# Shaping a minibinder against a FlgN family protein

The target is a FlgN family protein from Melioribacter, and the sequence shown may be one domain of it. The site lies mostly along its helices, where nonpolar side chains mingle with charged ones.

Target sequence: MNLENLIESLKRQEKNFSDLLETIRTKKEALLKNDLAKLDKAVDGEQKLLHLIQKEERERKRLTYVFATENSIELTNASIEELLKKMPQLSGQLKSARDSIKSKAAEIIKINSQLTVLVGVSRNLIRDTVTTLLGKGKKSIVNKRV

The binder is a helical protein of 80 residues.

Starting binder: MTDREIVEAILAALDYLEFFLEDNPELARQFRRNLYIIYIFFPILLDFADDDDSEEISEAYRRLKSNPAFQRRVAEGRAE

Computed backbone of the complex, before any changes:
């Protein structure tokens, strides 16, 4: 019962992360093309998915603790890895979803890190106002950080 | 992109934010939102990481979280 509920929560979250990745890729494209309408739609979808992901993460943590408690397992946090170490027999049911979620979370962090840098540079390159914006950015980068 | 490179890229990009707050409010907003997403997902990644990855990911998160400018921008991105 509670293991099945945990697995279903992980599958919902896997889908949410996939949808978020697709939305972030759309946001990246909109930024590169300076398409403000597309950007606004992507940001709206992103915000809705973040709320859904945070809600599901609270549920996933709760289900992890409930399952561990029912099996007399004490967890230091809601770590799926810690659960798998203490109940290795669960590997066949949980490892695939755990690995998929881990991979997607890492990719979300990676893409957002790239977008963080890209937002500053891409504007200068796209608008071909590079002399003006590059002058501001170049002066700031060199003078402030040296 | 390694975890160290990710952290260094984010910390360097924080310097750009000062100029975007004055000159381009929409890009500044997207920058803060991107940082908020990173802040949400590092703890999630840690909950699913194995021992091989956990120490490096935890160190990367600790470096970001301890930076006052990162914390300020995350708080602003959360509110938006």
């Amino acid at each position: 019962m509670n293991l099945e509920n945990l697995i279903e929560s992980l599958k919902r979250q896997e889908k949410n992360f996939s949808d978020l990745l697709e939305t972030i890729r759309t946001k990246k494209e909109a930024l590169l093309k300076n398409d403000l309408a597309k950007l606004d739609k992507a940001v709206d979808g992103e915000q809705k998915l973040l709320h859904l992901i945070q809600k599901e993460e609270r549920e996933r943590k709760r289900l992890t603790y409930v399952f561990a408690t029912e099996n007399s397992i004490e967890l230091t946090n809601a770590s799926i890895e810690e659960l798998l170490k203490k109940m290795p027999q669960l590997s066949g049911q949980l490892k695939s979803a755990r690995d998929s979620i881990k991979s997607k979370a890492a990719e979300i962090i990676k893409i957002n890190s790239q977008l963080t840098v890209l937002v500053g540079v891409s504007r200068n390159l796209i608008r071909d106002t590079v002399t003006t914006l590059l002058g501001k950015g170049k002066k700031s980068i060199v003078n402030k950080r040296v | 992109m390694t975890d160290r490179e990710i952290v260094e890229a984010i910390l360097a990009a924080l310097d750009y934010l000062e100029f975007f707050l004055e000159d381009n409010p929409e890009l500044a907003r997207q920058f803060r939102r991107n940082l908020y997403i990173i802040y949400i997902f590092f703890p999630i990644l840690l909950d699913f990481a194995d021992d091989d990855d956990s120490e490096e990911i935890s160190e990367a998160y600790r470096r970001l979280k301890s930076n006052p400018a990162f914390q300020r921008r995350v708080a602003e991105g959360r509110a938006e």

All structures and binding effects here are predicted by computation, not measured in a laboratory. Each candidate is made from, and compared with, the template, meaning the best design so far. Changes are always to the binder, and target residues are marked as such.

## The aromatic side chains of helix 2

Candidate 1 combines Phe41→Tyr and Phe48→Asp. Phe41 sits among target Phe17, Leu20, Ile53, Ala105, Ile108 and Ile109, while Phe48 lies against target Leu10, Arg60, Ile80, Arg98, Ile101 and Lys102. Predicted affinity is much lower, and no reliable binding arrangement emerges. Burying a hydroxyl or a charge among nonpolar groups is costly, so either change could be responsible.

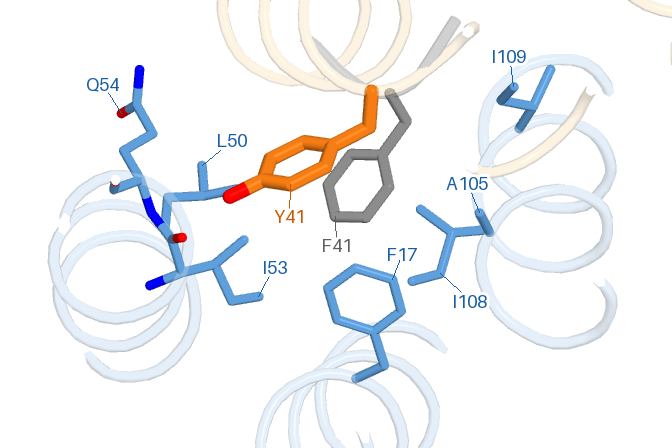
Phe41→Tyr is overlaid on the template's pose near target Phe17, Ile53 and Ile109, with the old side chain gray, the new one orange and target residues blue. Dashes in these pictures mark polar contacts in a single prediction; a bond that most other predictions lack is treated as absent in the text.

Candidate 2 carries Asp23→Ala, Glu26→Lys, Leu27→Tyr and Phe48→Trp. Asp23 has no steady partner, Glu26 grazes target Leu39, Leu27 meets target Val119 and Arg123, and Phe48 occupies its pocket. The result is a large drop in predicted affinity. Tyr27 now faces target Leu31, Leu36 and Leu39. Trp48 loses target Arg60, and binder Asp47 loses its backbone hydrogen bond to target Ile80. The larger rings may displace the helix.

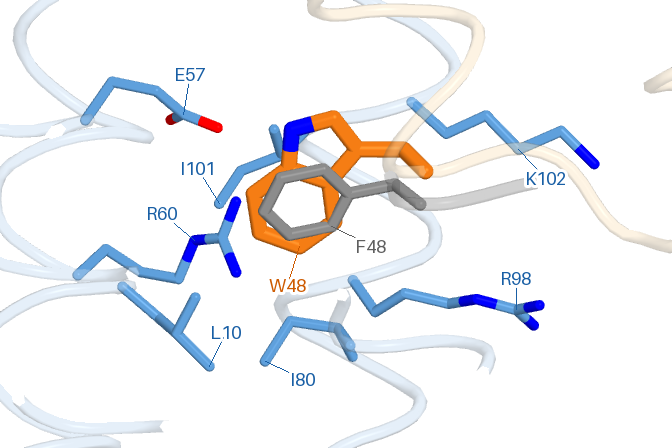
Phe48→Trp is shown with target Leu10, Arg60, Ile80 and Ile101.

## Helix 3 and target Lys102

Candidate 3 makes one change, Asp53→Glu, at a residue that forms a salt bridge with target Lys102. Predicted affinity is higher, and this becomes the template. Glu53 keeps the bridge and also rests against the lysine. Its extra methylene probably lets it add packing while still pairing the charges.

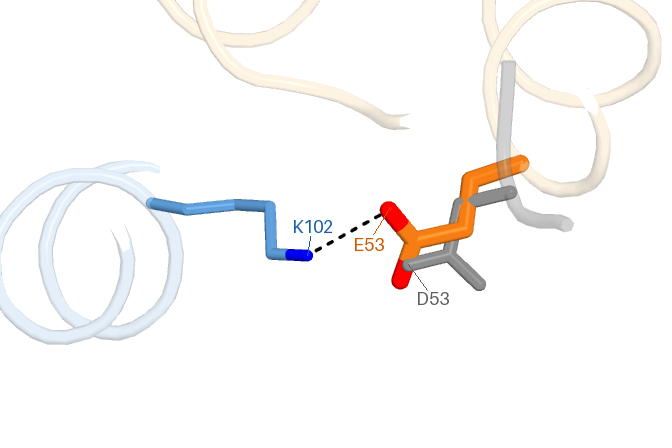
Asp53→Glu is shown beside target Lys102.

## Helix 1 and the length of helix 2

Candidate 4 brings together Phe20→Gln, Glu26→Leu, Phe41→Trp and Ala49→Tyr. In the template, Phe20 touches target Arg123, Glu26 lies by target Leu39 and Asp40, Phe41 fills its nonpolar pocket, and loop residue Ala49 brushes target Glu81 and Lys102. Predicted affinity falls sharply, with no dependable model of the complex. Tryptophan may be too large for the pocket, though the other changes cannot be excluded.

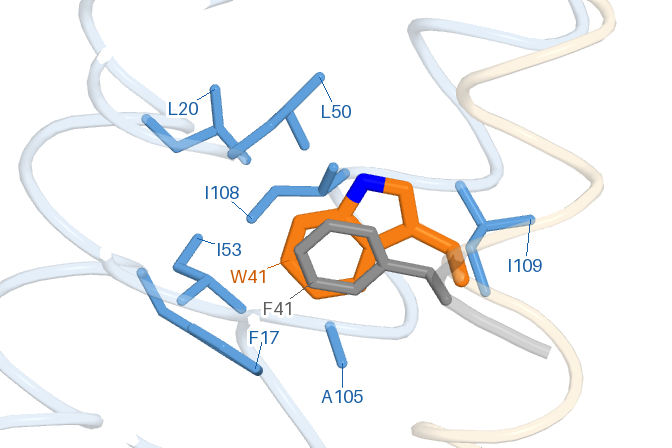
Phe41→Trp is shown among target Phe17, Leu20, Ile53 and Ile109.

In candidate 5, Leu21→Glu replaces a helix 1 residue that only skims target Val119 and Arg123. Predicted affinity is far lower. Glu21 finds no lasting partner, not even the arginine. So little lost contact does not explain the result; perhaps the leucine supports the binder's own fold.

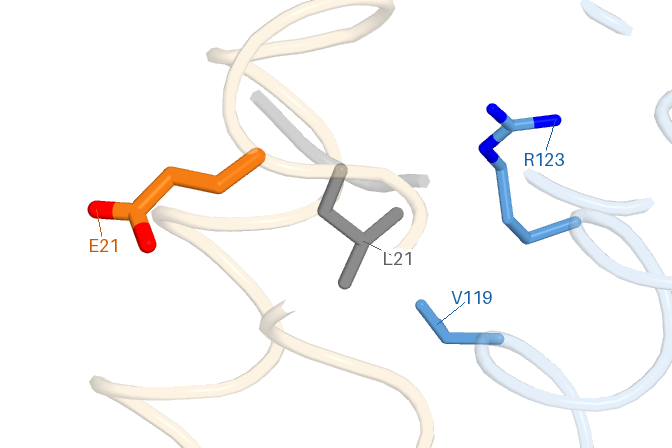
Leu21→Glu is shown near target Val119 and Arg123.

Candidate 6 has Leu21→Met, Tyr36→Phe, Phe41→Arg and Ala49→Ser. Leu21 and Ala49 are marginal contacts, Tyr36 leans on target Leu50, and Phe41 is in its pocket. Affinity is predicted to be much lower, and the binder cannot be placed with confidence. Arginine's charge in nonpolar surroundings is the likeliest cause, although it is not tested alone.

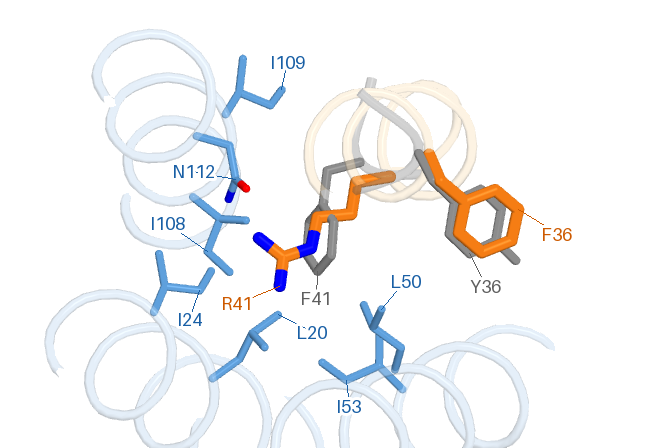
Phe41→Arg and Tyr36→Phe are overlaid on the template's pose near target Leu20, Leu50 and Ile108.

Candidate 7 introduces Phe20→Ile, Asn24→Asp, Gln30→Ala and Phe41→Met. Phe20 contacts target Arg123, loop residue Asn24 has no regular partner, Gln30 meets target Leu31 and Leu39, and Phe41 reaches across its pocket. Predicted affinity is about the same, and the template stays. Met41 retains target Phe17, Ala105, Ile108 and Ile109 but loses Leu20 and Ile53, while binder Ile20 adds target Val119. Methionine probably fits because it is nonpolar and flexible, though gains elsewhere could mask a cost.

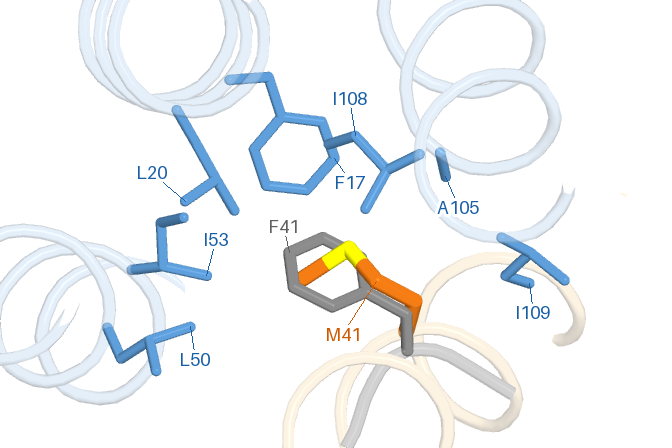
Phe41→Met is shown with target Phe17, Ala105, Ile108 and Ile109.

Candidate 8 makes Tyr16→Asn and Phe19→Asp in helix 1, Tyr36→Leu in helix 2 and Gly77→Ala in helix 4. Tyr16 lies against target Asn124 and Arg127, and Tyr36 against target Leu50; the other two have no steady target contact. Predicted affinity rises, and all four changes enter the template. A backbone hydrogen bond now links Asn16 to target Arg123, and binder Asp47 gains one to target Glu81. The other new residues make no lasting contact. Better seating may help, as may alanine's preference for helices, but no change can take sole credit.

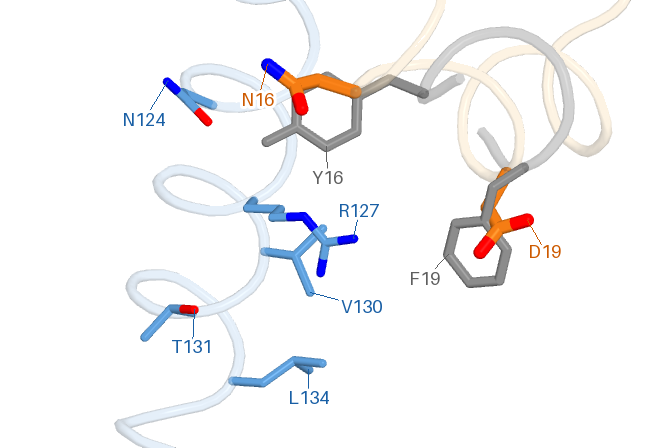
Tyr16→Asn and Phe19→Asp are shown near target Asn124, Arg127 and Val130.

## The polar contacts of helix 2

Candidate 9 combines Gln30→Leu, Arg33→Asp, Asp47→Glu and Ala49→Leu. Gln30 touches target Leu39, and Ala49 grazes target Glu81 and Lys102. Arg33 rests on target Val43 and pairs with target Glu46. Asp47, though close to target Glu57, forms salt bridges with target Arg60 and Lys61 and backbone hydrogen bonds with target Ile80 and Glu81. Predicted affinity is much lower. Both leucines add packing, but Asp33 puts a negative charge beside target Glu46, and Glu47 keeps the bridges without the backbone bonds. Repulsion and lost bonding plausibly outweigh the gains.

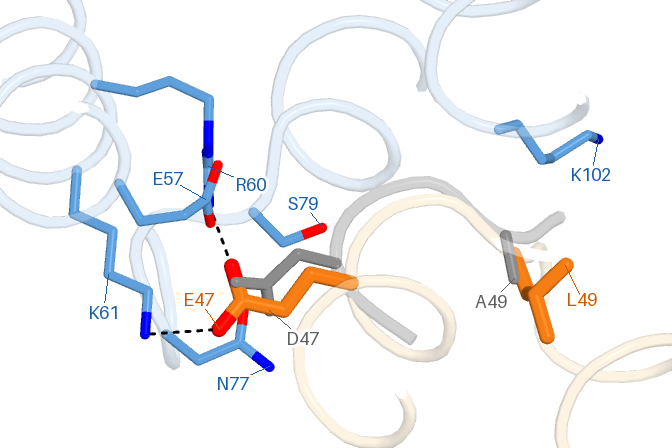
Asp47→Glu and Ala49→Leu are shown with target Arg60, Lys61 and Lys102.

Candidate 10 pairs Arg33→Ser with Asn34→Ala. Arg33 bridges to target Glu46, while Asn34 hydrogen-bonds to target Lys27 and touches target Leu115. Predicted affinity is essentially unchanged, so neither change is kept. Ser33 hydrogen-bonds to target Glu46, and Ala34 has a backbone hydrogen bond with target Asn112. These may offset the lost contacts, suggesting that the salt bridge is replaceable.

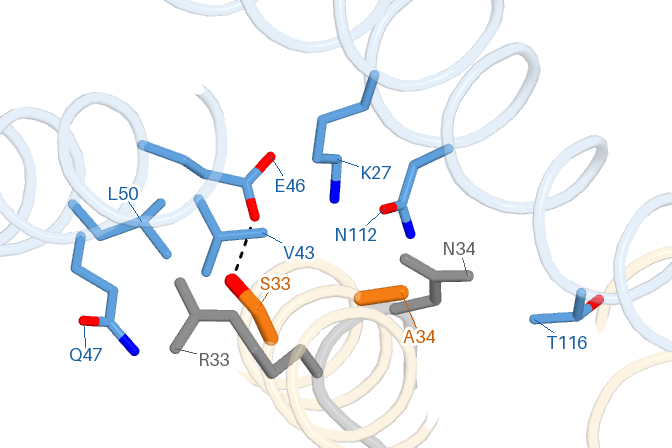
Arg33→Ser and Asn34→Ala are shown near target Lys27, Glu46 and Asn112.

Candidate 11 tests Asp47→Tyr alone, at the residue paired with target Arg60 and Lys61. This time predicted affinity is lower. The ring lies against target Lys61, Asn77 and Ala78, and the backbone bond to target Ile80 survives, but the salt bridges and the bond to target Glu81 disappear. Apparently, new packing and relief from target Glu57's like charge do not repay those losses.

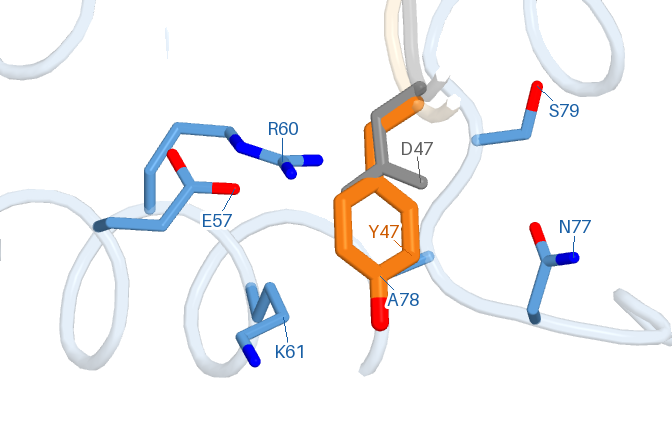
Asp47→Tyr is shown with target Arg60, Lys61, Asn77 and Ala78.

Candidate 12 joins Asp47→Tyr to Ile6→Val, Ile37→Val and Phe42→Leu. Besides Asp47's polar network, the contacts involved are Ile6 with target Ile109, Lys110 and Ser113; Ile37 with target Glu46, Leu50 and Asn112; and Phe42 with target Ile109. Predicted affinity drops steeply, leaving no trustworthy pose. The loss exceeds that of Tyr47 alone, so trimming three nonpolar side chains probably adds to the cost.

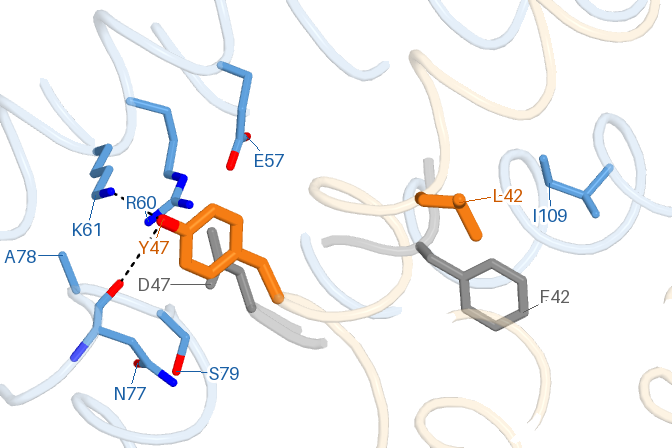
Asp47→Tyr and Phe42→Leu are shown near target Arg60, Lys61 and Ile109.

## Nonpolar packing on helices 1 and 2

In candidate 13, Leu17→Ala shortens a helix 1 side chain resting on target Val119 and Gly120. Predicted affinity holds about level, and the template keeps leucine. Ala17 only brushes target Gly120, but binder Phe31 picks up target Val119, which may compensate.

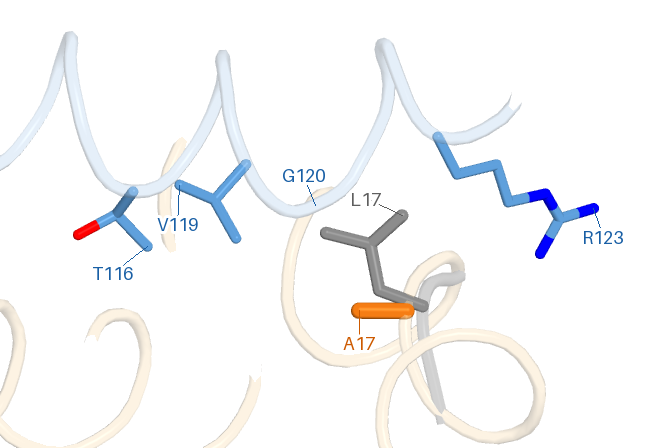
Leu17→Ala is shown beside target Val119 and Gly120.

Candidate 14 carries Phe31→Thr and Ile44→Tyr. Phe31 covers target Thr116, and Ile44 meets target Phe17 and Glu57. Predicted affinity is far lower. Thr31 scarcely reaches the target. Tyr44 adds target Ile53, but neighboring contacts vanish, including binder Asp47's backbone bond to target Ile80 and binder Phe48's contact with target Arg60. Lost packing at 31, crowding at 44, or both could explain this.

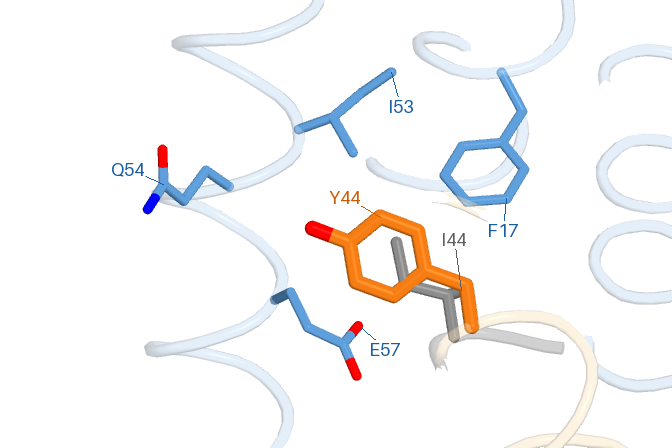
Ile44→Tyr is shown with target Phe17, Ile53 and Glu57.

Candidate 15 makes Leu45→Phe, where leucine lies along target Lys102, Ala105, Ala106 and Ile109. The prediction is for lower affinity. Phe45 loses target Ile109, as does binder Ile6, and helix 1 gains contacts elsewhere. The rigid ring probably fits this surface less closely and shifts the binder.

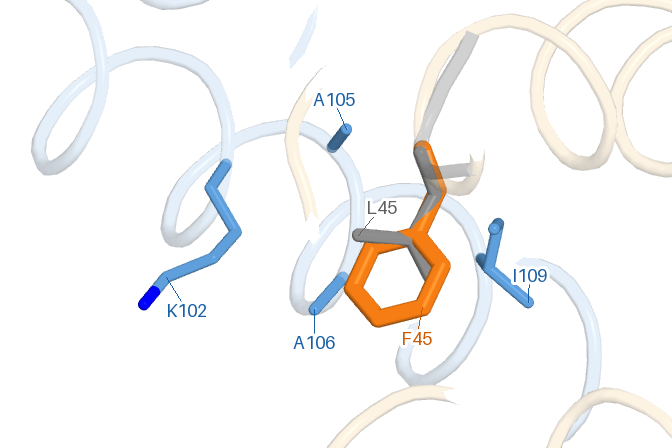
Leu45→Phe is shown against target Lys102, Ala105, Ala106 and Ile109.

## Helix 2 and the residues around it

Candidate 16 tries Arg33→Tyr, at the residue touching target Val43 and paired with target Glu46. Predicted affinity barely moves, and the template stands. Tyr33 spreads over target Val43, Glu46, Gln47 and Leu50 and hydrogen-bonds to that glutamine. These contacts seem to balance the missing salt bridge and some packing lost elsewhere.

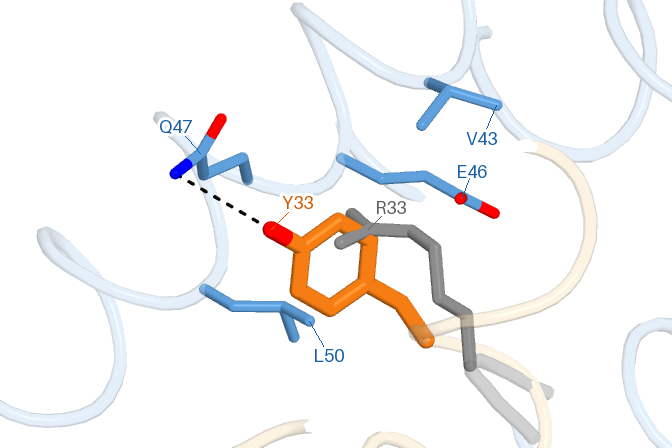
Arg33→Tyr is shown with target Val43, Glu46, Gln47 and Leu50.

Candidate 17 combines Ile6→Leu, Gln30→Met, Phe41→Tyr and Glu53→Leu. Ile6 sits by target Ile109, Lys110 and Ser113, Gln30 by target Leu39, and Phe41 in its pocket, while Glu53 pairs with target Lys102. Predicted affinity is much lower, with no credible docked structure. Both candidates containing Tyr41 end this way, which points toward its hydroxyl, although Leu53 also cannot form a salt bridge.

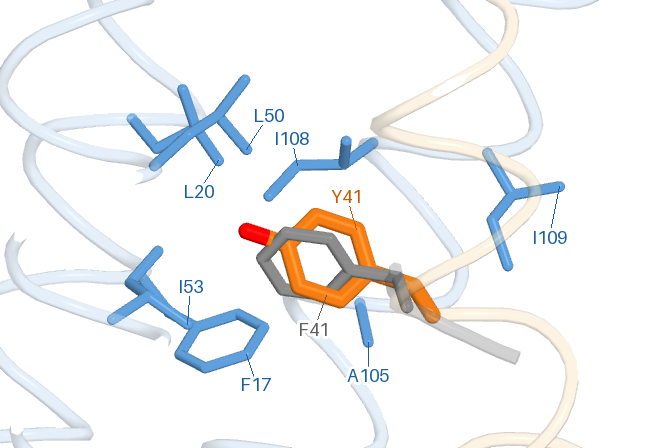
Phe41→Tyr is shown among target Phe17, Leu20, Ile53 and Ile108.

Candidate 18 pairs Arg33→Ser with Ile37→Thr. Arg33 bridges to target Glu46, and Ile37 presses against that same glutamate and target Leu50 and Asn112. Predicted affinity is higher, and the template takes both changes. Ser33 hydrogen-bonds to target Glu46 and Gln47. Thr37 also bonds to target Glu46 while retaining the other contacts. Threonine is branched like isoleucine but offers a hydroxyl, which likely suits this partly polar patch. Ser33 brought no net gain in candidate 10, hinting that Thr37 matters, but neither is tested alone.

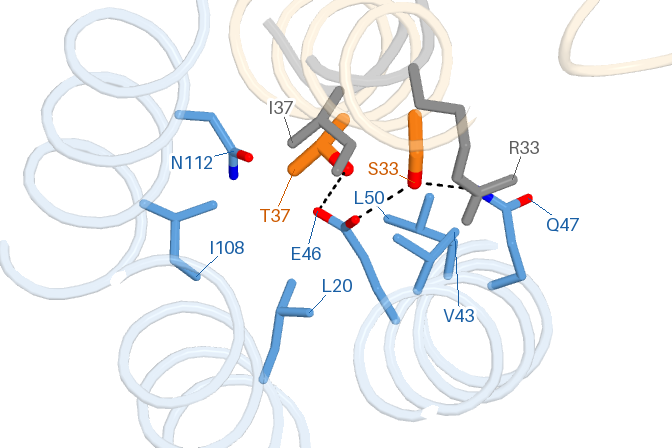
Ile37→Thr and Arg33→Ser are shown with target Glu46, Gln47, Leu50 and Asn112.

Candidate 19 makes Ala9→Leu, Phe31→Gly, Ala77→Trp and Arg78→Tyr. Phe31 covers target Thr116 and Val119, while Ala9, Ala77 and Arg78 lightly touch target Val117, Gln47 and Gln54, respectively. Predicted affinity is far lower. Gly31 has no steady contact, binder Asn16 loses its bond to target Arg123, and the other new residues add no real packing. Glycine removes the ring and tends to weaken helices, making it a plausible but unproven cause.

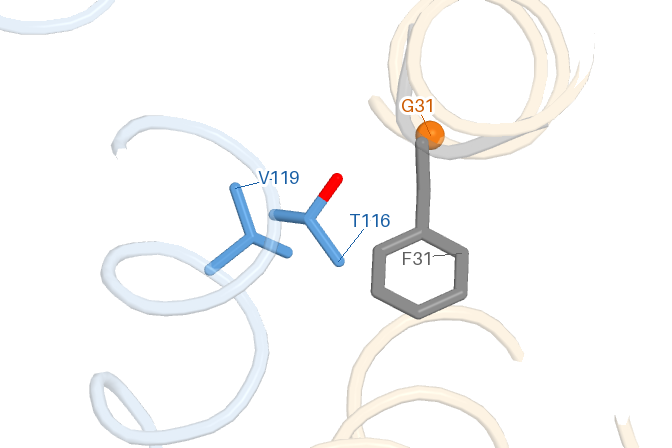
Phe31→Gly is shown beside target Thr116 and Val119.

## The whole interface

The best design is candidate 18, carrying Tyr16→Asn, Phe19→Asp, Arg33→Ser, Tyr36→Leu, Ile37→Thr, Asp53→Glu and Gly77→Ala. Its predicted affinity is much higher than the starting binder's, and its interface is modelled with confidence.

Its sequence: MTDREIVEAILAALDNLEDFLEDNPELARQFRSNLLTIYIFFPILLDFADDDESEEISEAYRRLKSNPAFQRRVAEARAE

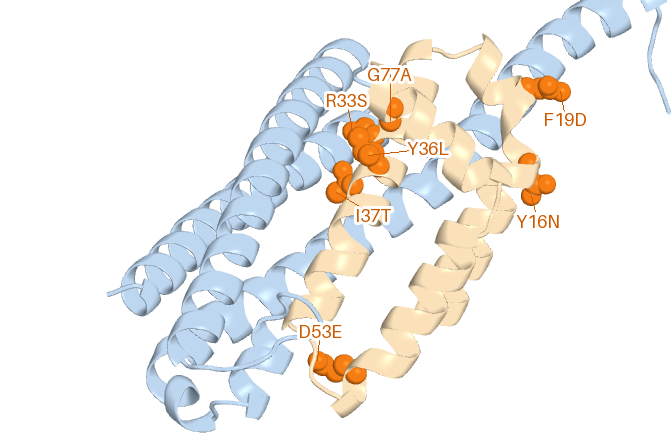
The final complex shows the target in pale blue and the binder in pale orange, with side chains that differ from the start as orange spheres.

## What the target wants from a binder

The predictions favor a closely fitted nonpolar face on binder helix 2: Phe41 among target Phe17, Leu20, Ile53 and Ile108, Ile44 and Leu45 alongside, Phe48 by target Leu10 and Ile101, and Phe31 over target Thr116 and Val119. Methionine appears tolerable at 41. The predictions disfavor polar or bulkier residues at 41 and 48, rings at 44 and 45, and small residues at 31, though of these only position 45 is tested alone.

Around that face, they favor binder Asp47 for its salt bridges to target Arg60 and Lys61 and its backbone bonds, and binder Glu53 for reaching target Lys102. Near target Glu46, they favor small hydroxyl side chains at binder positions 33 and 37; position 33 accepts several shapes, but a negative charge there looks best avoided. On binder helix 1, Leu17 can shrink at little predicted cost, whereas Leu21 should not become acidic, however slight its contact with the target.